The target is thioredoxin: MPILQVVDSSFEAEVIKSDRIVLVDFWAHWCGPCRMIAPVVNEIANEYQNVIKVVKVDTDSNPAIAAEYGIRSIPTIMIFKNGTRVDTVIGAVPKSTLINTLDKYL

The starting antibody Fv, numbered sequentially along each chain, is: VH: EVQLVQSGAEVKKPGASVKVSCKASGYTFTTDFMHWVRQAPGQGLEWIGGILPLDGITFYRRKFQGRVTMTADTSTSTVYMELSSLRSEDTAVYYCARETLESLGAFSYWGQGTLVTVSS VL: DVQVTQSPSSLSASVGDRVTITCRSSQSLLDSLPKNALSWYLHKPGKAPQLLIYEISKRASGVPDRFSGSGSGTDFTLTISSLQPEDFATYYCQQFYRGTLTFGQGTKVEIK

Folding the sequences together gives this model.
């Protein structure tokens, strides 16, 4: 299923001002582990589609957002609630880890 | 075995659009980038762009930005490339090509090519 | 924009000859991601291109030992150690640099 690509100019509208919890996937084309976790993120987007918003940010194309949130390695998953980052998961983790993390804020 | 099978040749007039398909089989379709590369008569290979079918993320060479759209249908394992506002210089053989995780930035599997002819 | 230039544009050689094709990039690959993203392809009229070499020097599956790649930074070489009749083709180098994939202009190899 297509996932919204968010850029430096749209991050505030799509993530900060969202009335749903937002799961943000920071990635890059060259990142093998990012491509390995992508199916898991897509499954979560489908399963939670009426509860959360899932977006992707390409760190190569969007350096301002990457710098603002201190992205030092990828993949990095961040969870936003009411415009505030409430959690961060670093690396290619199992689906259960992402689900357990996400469920804390639902 | 990996196979990429493209749609047949097209003849178009200037100003029209063309949509070429590439049906994939023999691998996990969604997790590898699918790219499009063309070769105009007497010219070299030219990269157009690519798509990750899983989530529809695209990136296009700047020359084609605004004229090209790539889409994927995961239910049929098919990628589409649509090129609009066709000109005579868009006459070329168009190839789809798969980029695997093993060889990032390289195209290890190619479709058979689709000739698109733009003439008045 | 990255510029990728091949040399020579064409050559003629006999079966058994050693053939060397060079590829020069306007941008160094030394610190690029993905690392060493320089590839070589063989292309015959009416056929799809065939990947020969990826990551500068790694042979793709099924590619004969006579094909080898080398180089670093901005300068790269494809070598065919003993040219065979089936090696008549146009050869392309291709670089991936900062999200852009760029092909060289091609080198046509003709068998005498």
């Amino acid at each position: 299923m297509p996932i919204l690509q968010v850029v430096d100019s749209s991050f505030e509208a799509e993530v900060i001002k969202s009335d749903r919890i937002v799961l943000v996937d920071f990635w890059a084309h060259w990142c093998g582990p990012c491509r390995m976790i992508a199916p898991v993120v897509n499954e979560i987007a489908n399963e939670y589609q009426n509860v959360i918003k899932v977006v992707k940010v390409d760190t190569d194309s969007n350096p301002a957002i990457a710098a603002e949130y201190g992205i030092r390695s990828i993949p990095t998953i961040m969870i936003f609630k009411n415009g505030t980052r409430v959690d961060t998961v670093i690396g290619a983790v199992p689906k259960s880890t992402l689900i357990n993390t996400l469920d804390k804020y639902l | 075995e990996v196979q990429l099978v493209q749609s047949g040749a097209e003849v178009k007039k200037p100003g029209a659009s063309v949509k070429v398909s590439c049906k994939a089989s023999g691998y996990t379709f969604t997790t590898d980038f699918m790219h499009w590369v063309r070769q105009a008569p007497g010219q070299g290979l030219e990269w157009i762009g690519g798509i990750l079918p899983l989530d529809g993320i695209t990136f296009y060479r700047r020359k084609f930005q605004g004229r090209v759209t790539m889409t994927a249908d995961t239910s049929t394992s098919t990628v589409y490339m649509e090129l609009s506002s066709l000109r005579s210089e868009d006459t070329a053989v168009y190839y789809c090509a798969r980029e695997t995780l093993e060889s990032l930035g390289a195209f290890s599997y190619w479709g058979q090519g689709t000739l698109v002819t733009v003439s008045s | 924009d990255v510029q990728v230039t091949q040399s020579p544009s064409s050559l003629s050689a006999s079966v058994g000859d050693r053939v060397t094709i060079t590829c020069r990039s306007s941008q160094s690959l030394l610190d690029s991601l993905p690392k060493n993203a320089l590839s070589w392809y063989l292309h015959k009229p009416g056929k799809a291109p065939q990947l020969l070499i990826y990551e500068i020097s790694k042979r793709a599956s099924g590619v004969p030992d006579r094909f080898s790649g080398s180089g670093s930074g901005t300068d790269f070489t494809l070598t065919i150690s003993s040219l065979q009749p089936e090696d008549f083709a146009t050869y392309y180098c291709q670089q991936f640099y900062r999200g852009t994939l760029t092909f060289g202009q091609g080198t046509k190899v003709e068998i005498k």

All structures and binding outcomes described here are computed predictions, not measurements.

The first mutant carries VH I57→A, at a CDR-H2 position where isoleucine lies against target Q5, W27 and K56. The replacement enhances predicted affinity and gives the new working design. Alanine still touches target Q5 and W27, while VH D55 now packs against target K56 and VH T58 hydrogen-bonds to target Q5. The smaller side chain probably lets its neighbours settle closer.

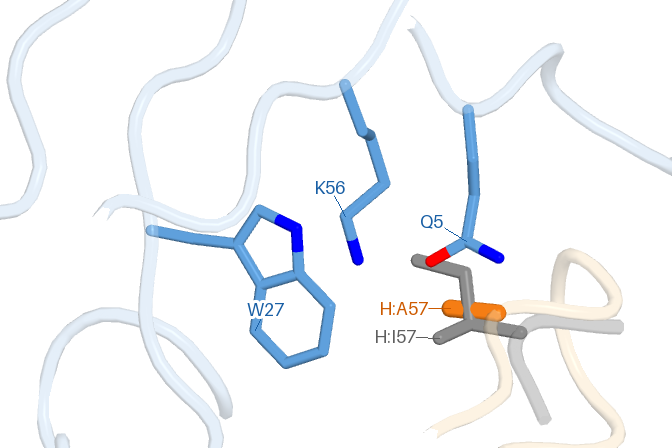
VH I57→A with target Q5, W27 and K56, showing the old side chain in gray, the new in orange and the target in blue. Only one of the repeated predictions is pictured each time, with dashes for its possible hydrogen bonds; a bond that most other predictions lack is treated as absent in the text.

VH L54→Y changes a CDR-H2 leucine that rests on the target's helical residues A38, P39 and N42 and shares a backbone hydrogen bond with target M1. The binder is now predicted to bind far less readily. No reliable pose emerges, so it is only an inference that the ring is too large for the space beside the helix.

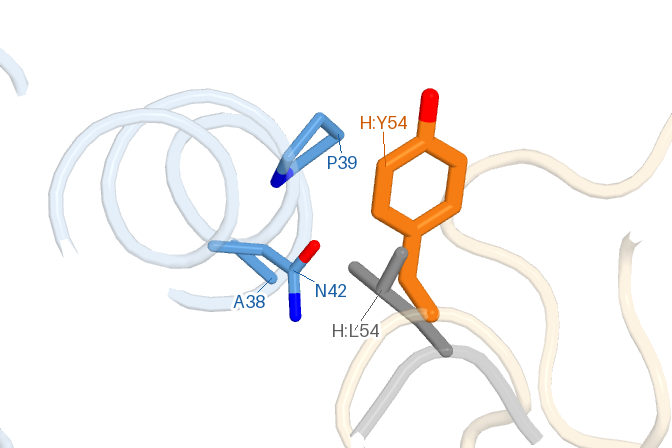
VH L54→Y with target A38, P39 and N42.

VH D55→N alters the adjacent aspartate, which forms a salt bridge with target K56 and a backbone hydrogen bond with target I3, and packs against both. With this replacement, modelled binding weakens sharply. The complex cannot be placed with confidence. Asparagine keeps nearly the same shape without the charge, which points to the salt bridge as an important loss.

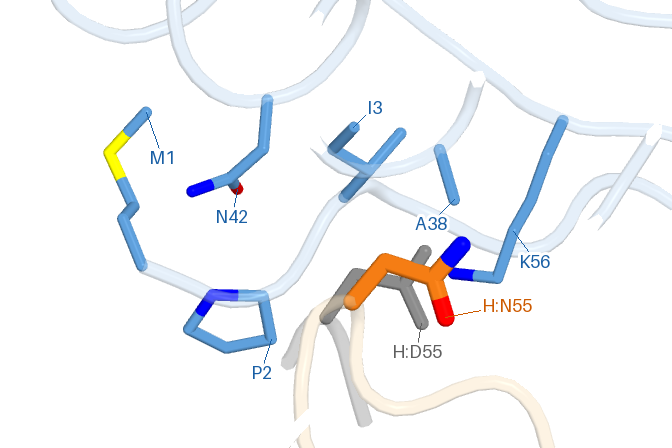
VH D55→N with target M1, P2, I3, A38, N42 and K56.

VH L101→T shortens a CDR-H3 side chain that leans on target R35. The variant is expected to bind about as strongly, and the working design keeps leucine. Threonine only grazes the arginine, so this packing seems to contribute little.

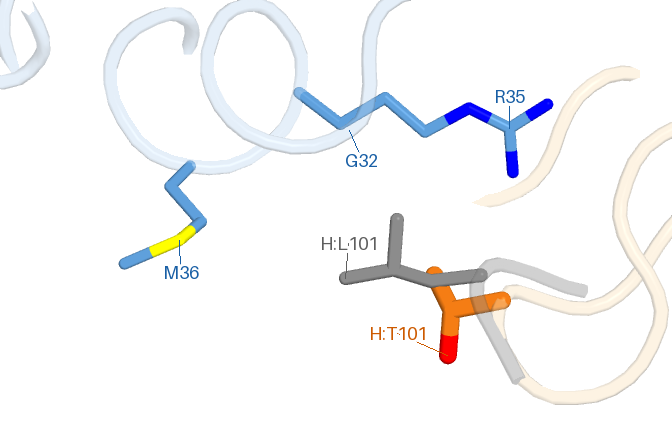
VH L101→T with target G32, R35 and M36.

VH A57→E puts an acid where alanine meets target Q5 and W27. If you make this replacement, predicted binding goes down steeply. There is no dependable pose to inspect, but a long, charged side chain is plausibly costly to fit against the tryptophan.

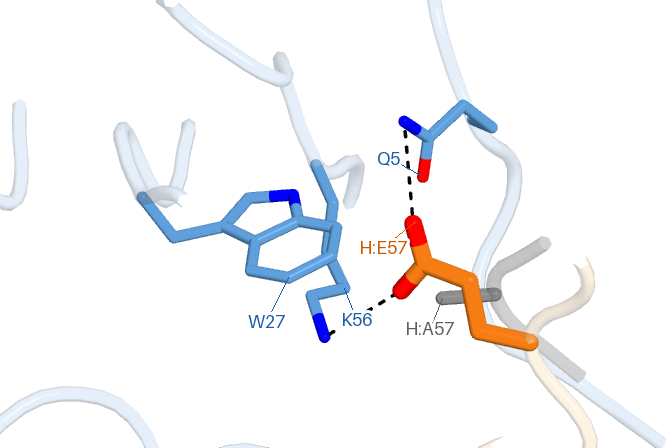
VH A57→E with target Q5, W27 and K56.

VH A57→L presents a larger hydrocarbon to the same target pair, Q5 and W27. The model suggests that this greatly hinders recognition, and the binding geometry is uncertain. Because the original isoleucine is accommodated, size alone is an incomplete explanation. Leucine branches farther from the backbone and may put its bulk where there is less room.

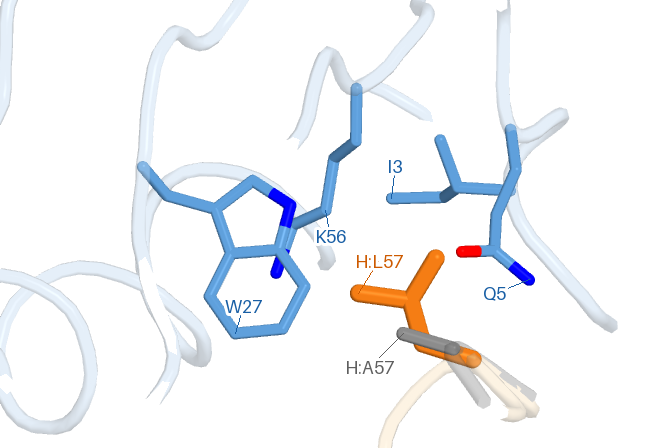
VH A57→L with target I3, Q5, W27 and K56.

VH L54→H exchanges the leucine that covers target A38, P39 and N42 and bonds to the backbone of target M1. The replacement reduces predicted affinity. Histidine makes a backbone hydrogen bond to target N42 but packs only against target P39, and VH L104 and VL F96 lose touch with target R35 and W30, respectively. A flat, polar ring appears to fit this helix less well than an aliphatic group.

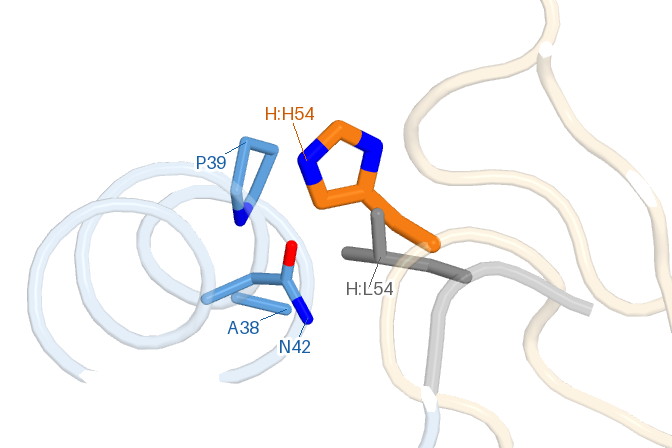
VH L54→H with target A38, P39 and N42.

VH G56→Y adds a ring to a CDR-H2 glycine that just brushes target Q5. So modified, the binder is expected to bind less readily. Tyrosine finds no lasting partner, and although VH F59 gains contact with target W27 and D58, VH T58 loses its hydrogen bond to target Q5. Glycine may permit a loop shape that tyrosine disturbs.

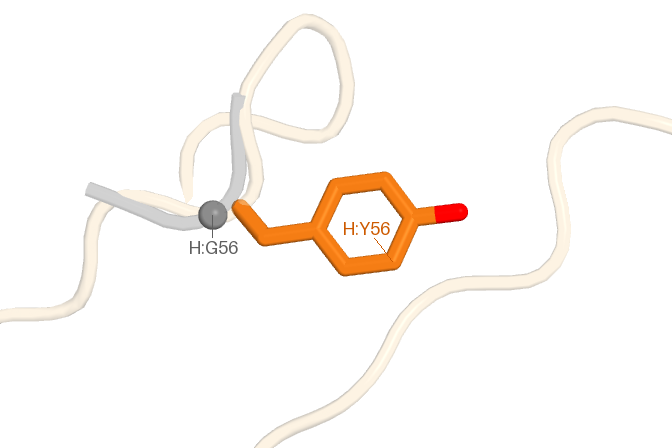
VH G56→Y, with no target residue close enough to draw.

VL G99→R changes a CDR-L3 glycine at the fringe of target H29, W30 and D60. When it is applied, binding is predicted to weaken. Arginine packs against target D60 and hydrogen-bonds to target S61, apparent gains that do not explain the result.

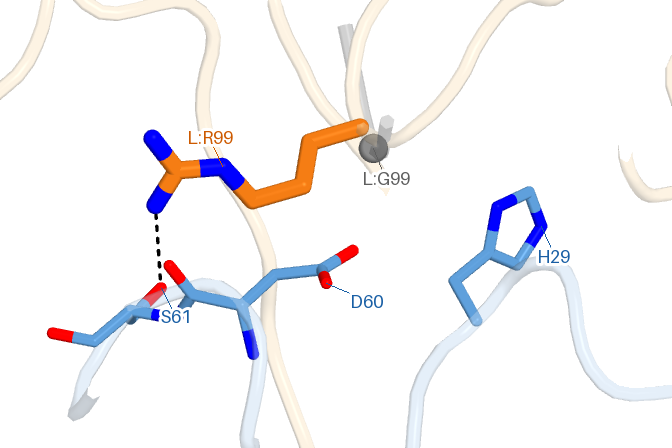
VL G99→R with target H29, D60 and S61.

VH D55→G removes the side chain that touches target I3 and pairs with target K56. The variant probably binds less strongly, according to the model. The backbone bond to target I3 survives and another forms to target N42, but the salt bridge is gone and VH L54 loses target M1 and A38. New contacts, including those of VH T31 with target R35 and M36, may be why glycine costs less than asparagine. Both mutants argue for a negative charge here.

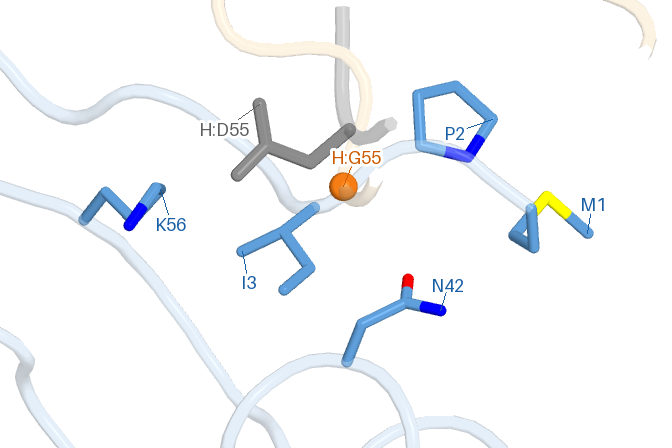
VH D55→G with target M1, P2, I3, N42 and K56.

VH T31→Y enlarges a CDR-H1 residue that scarcely reaches target P39. With this change, computed binding goes down. Tyrosine does lie against the proline, so the contacts give no clear reason for the decline.

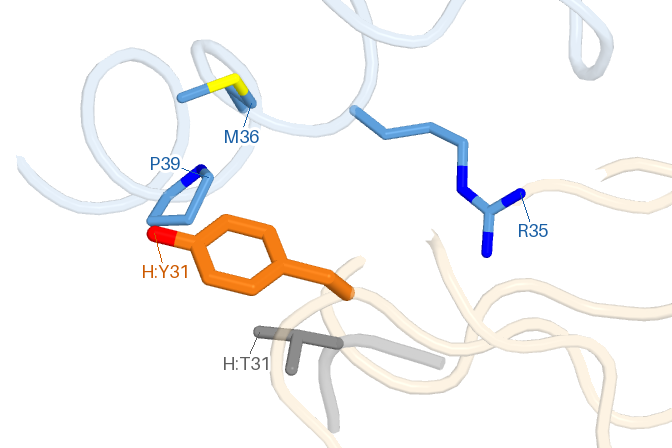
VH T31→Y with target R35, M36 and P39.

VL G99→S returns to the glycine bordering target H29, W30 and D60. The model suggests that serine enhances recognition, and it joins VH A57 in the working design. It makes only glancing contact with those residues and target D58, while VH F59 gains packing against target W27 and D58. The benefit may be indirect, with a small side chain adjusting the fit in a way that bulky arginine cannot.

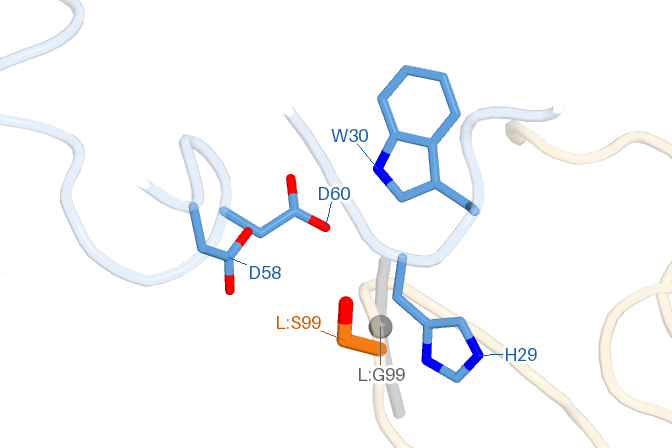
VL G99→S with target H29, W30, D58 and D60.

VH L54→V trims the leucine that sits on target A38, P39 and N42 and makes backbone hydrogen bonds to target M1 and N42. The replacement enhances predicted affinity and is carried into the working design. Valine gives up those bonds but keeps the packing. VH T31 now rests on target R35 and P39, with a backbone hydrogen bond to the arginine, which VH L104 no longer touches. Unlike the rings, a compact aliphatic group seems to let CDR-H1 approach while still covering the helix.

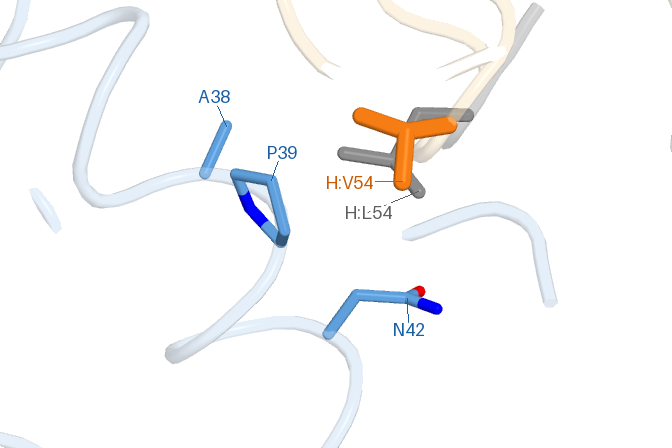
VH L54→V with target A38, P39 and N42.

VH A57→E is tried again in this new background, where alanine packs only against target W27. The binder is predicted to bind far less readily. Glutamate touches target Q5 and W27 and hydrogen-bonds to the glutamine, but its carboxylate lies close to target D58. Repulsion between the two acids probably outweighs the new bond.

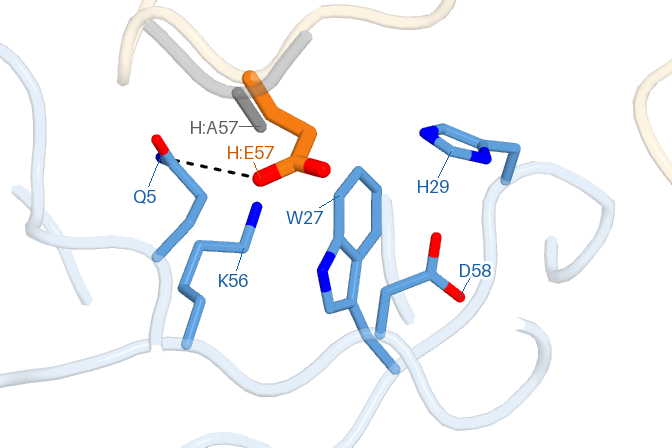
VH A57→E with target Q5, W27, H29, K56 and D58.

VL P34→G takes away a CDR-L1 proline that lies against target W30. Once it is applied, the modelled association weakens. Glycine holds no persistent contact, and target H29 trades its hydrogen bond with VH E99 for a backbone one with VL R98. Proline likely supplies both a nonpolar surface for the tryptophan and stiffness for the loop.

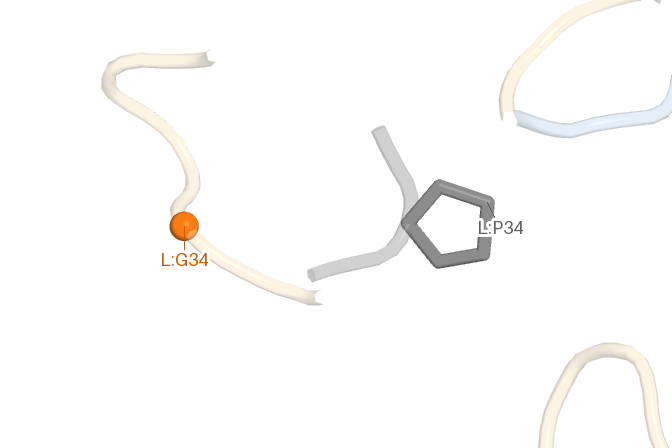
VL P34→G, with the old binder laid onto the new pose and no target residue close enough to draw.

VL L38→F changes a CDR-L1 leucine that has no regular contact with the target. The variant is expected to bind about as strongly, and it is not retained. Phenylalanine also fails to engage the target, which probably accounts for the indifference.

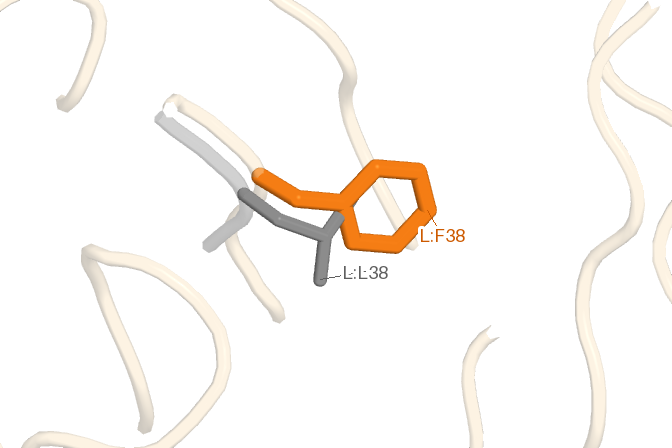
VL L38→F, with no target residue near enough to show.

VH F33→G deletes a CDR-H1 ring that touches target W27, H29 and R35. If you make this replacement, predicted binding stays roughly level, and the working design keeps phenylalanine. Glycine hardly reaches target R35, and VH E99 loses hydrogen bonds to target H29 and R35. Other residues may compensate, since VH L52 meets target R35, VH A57 meets target K56, and VL S99 gains a backbone hydrogen bond to target H29.

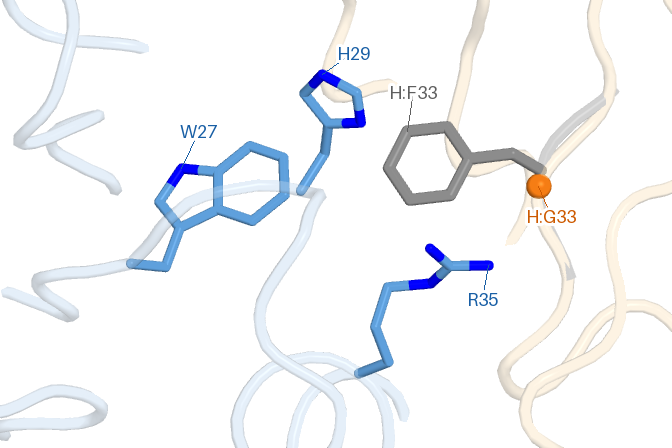
VH F33→G with target W27, H29 and R35.

The best design overall combines VH L54→V, VH I57→A and VL G99→S. It has a confidently modelled interface and is predicted to bind far better than the starting Fv.

Its sequence is: VH: EVQLVQSGAEVKKPGASVKVSCKASGYTFTTDFMHWVRQAPGQGLEWIGGILPVDGATFYRRKFQGRVTMTADTSTSTVYMELSSLRSEDTAVYYCARETLESLGAFSYWGQGTLVTVSS VL: DVQVTQSPSSLSASVGDRVTITCRSSQSLLDSLPKNALSWYLHKPGKAPQLLIYEISKRASGVPDRFSGSGSGTDFTLTISSLQPEDFATYYCQQFYRSTLTFGQGTKVEIK

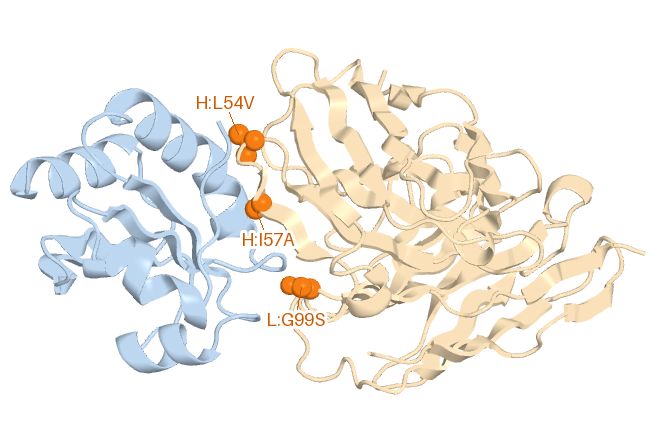
The whole final complex, with the target in pale blue, the binder in pale orange and the side chains that differ from the start as orange spheres.

Against this face of thioredoxin, the predictions favor a compact CDR-H2. That means a small aliphatic residue at VH 54 against target A38, P39 and N42, aspartate at VH 55 to pair with target K56, glycine at VH 56, and alanine at VH 57 beside target W27. They also favor proline at VL 34 against target W30, serine at VL 99, and threonine over tyrosine at VH 31. Salt bridges from VH E99 to target R35 and from VL R98 to target D60 appear in the final model, as does packing by VH F59, VL L33 and VL F96 around target H29 and W30, although no mutant changes these residues. VH F33 and VH L101 each tolerate the smaller residue tried.

The predictions disfavor rings at VH 54 and 56, loss of the charge at VH 55, arginine at VL 99, and leucine or glutamate at VH 57, where an acid approaches target D58. Small side chains that let neighbouring residues reach the target generally fare better than large ones that add contacts of their own.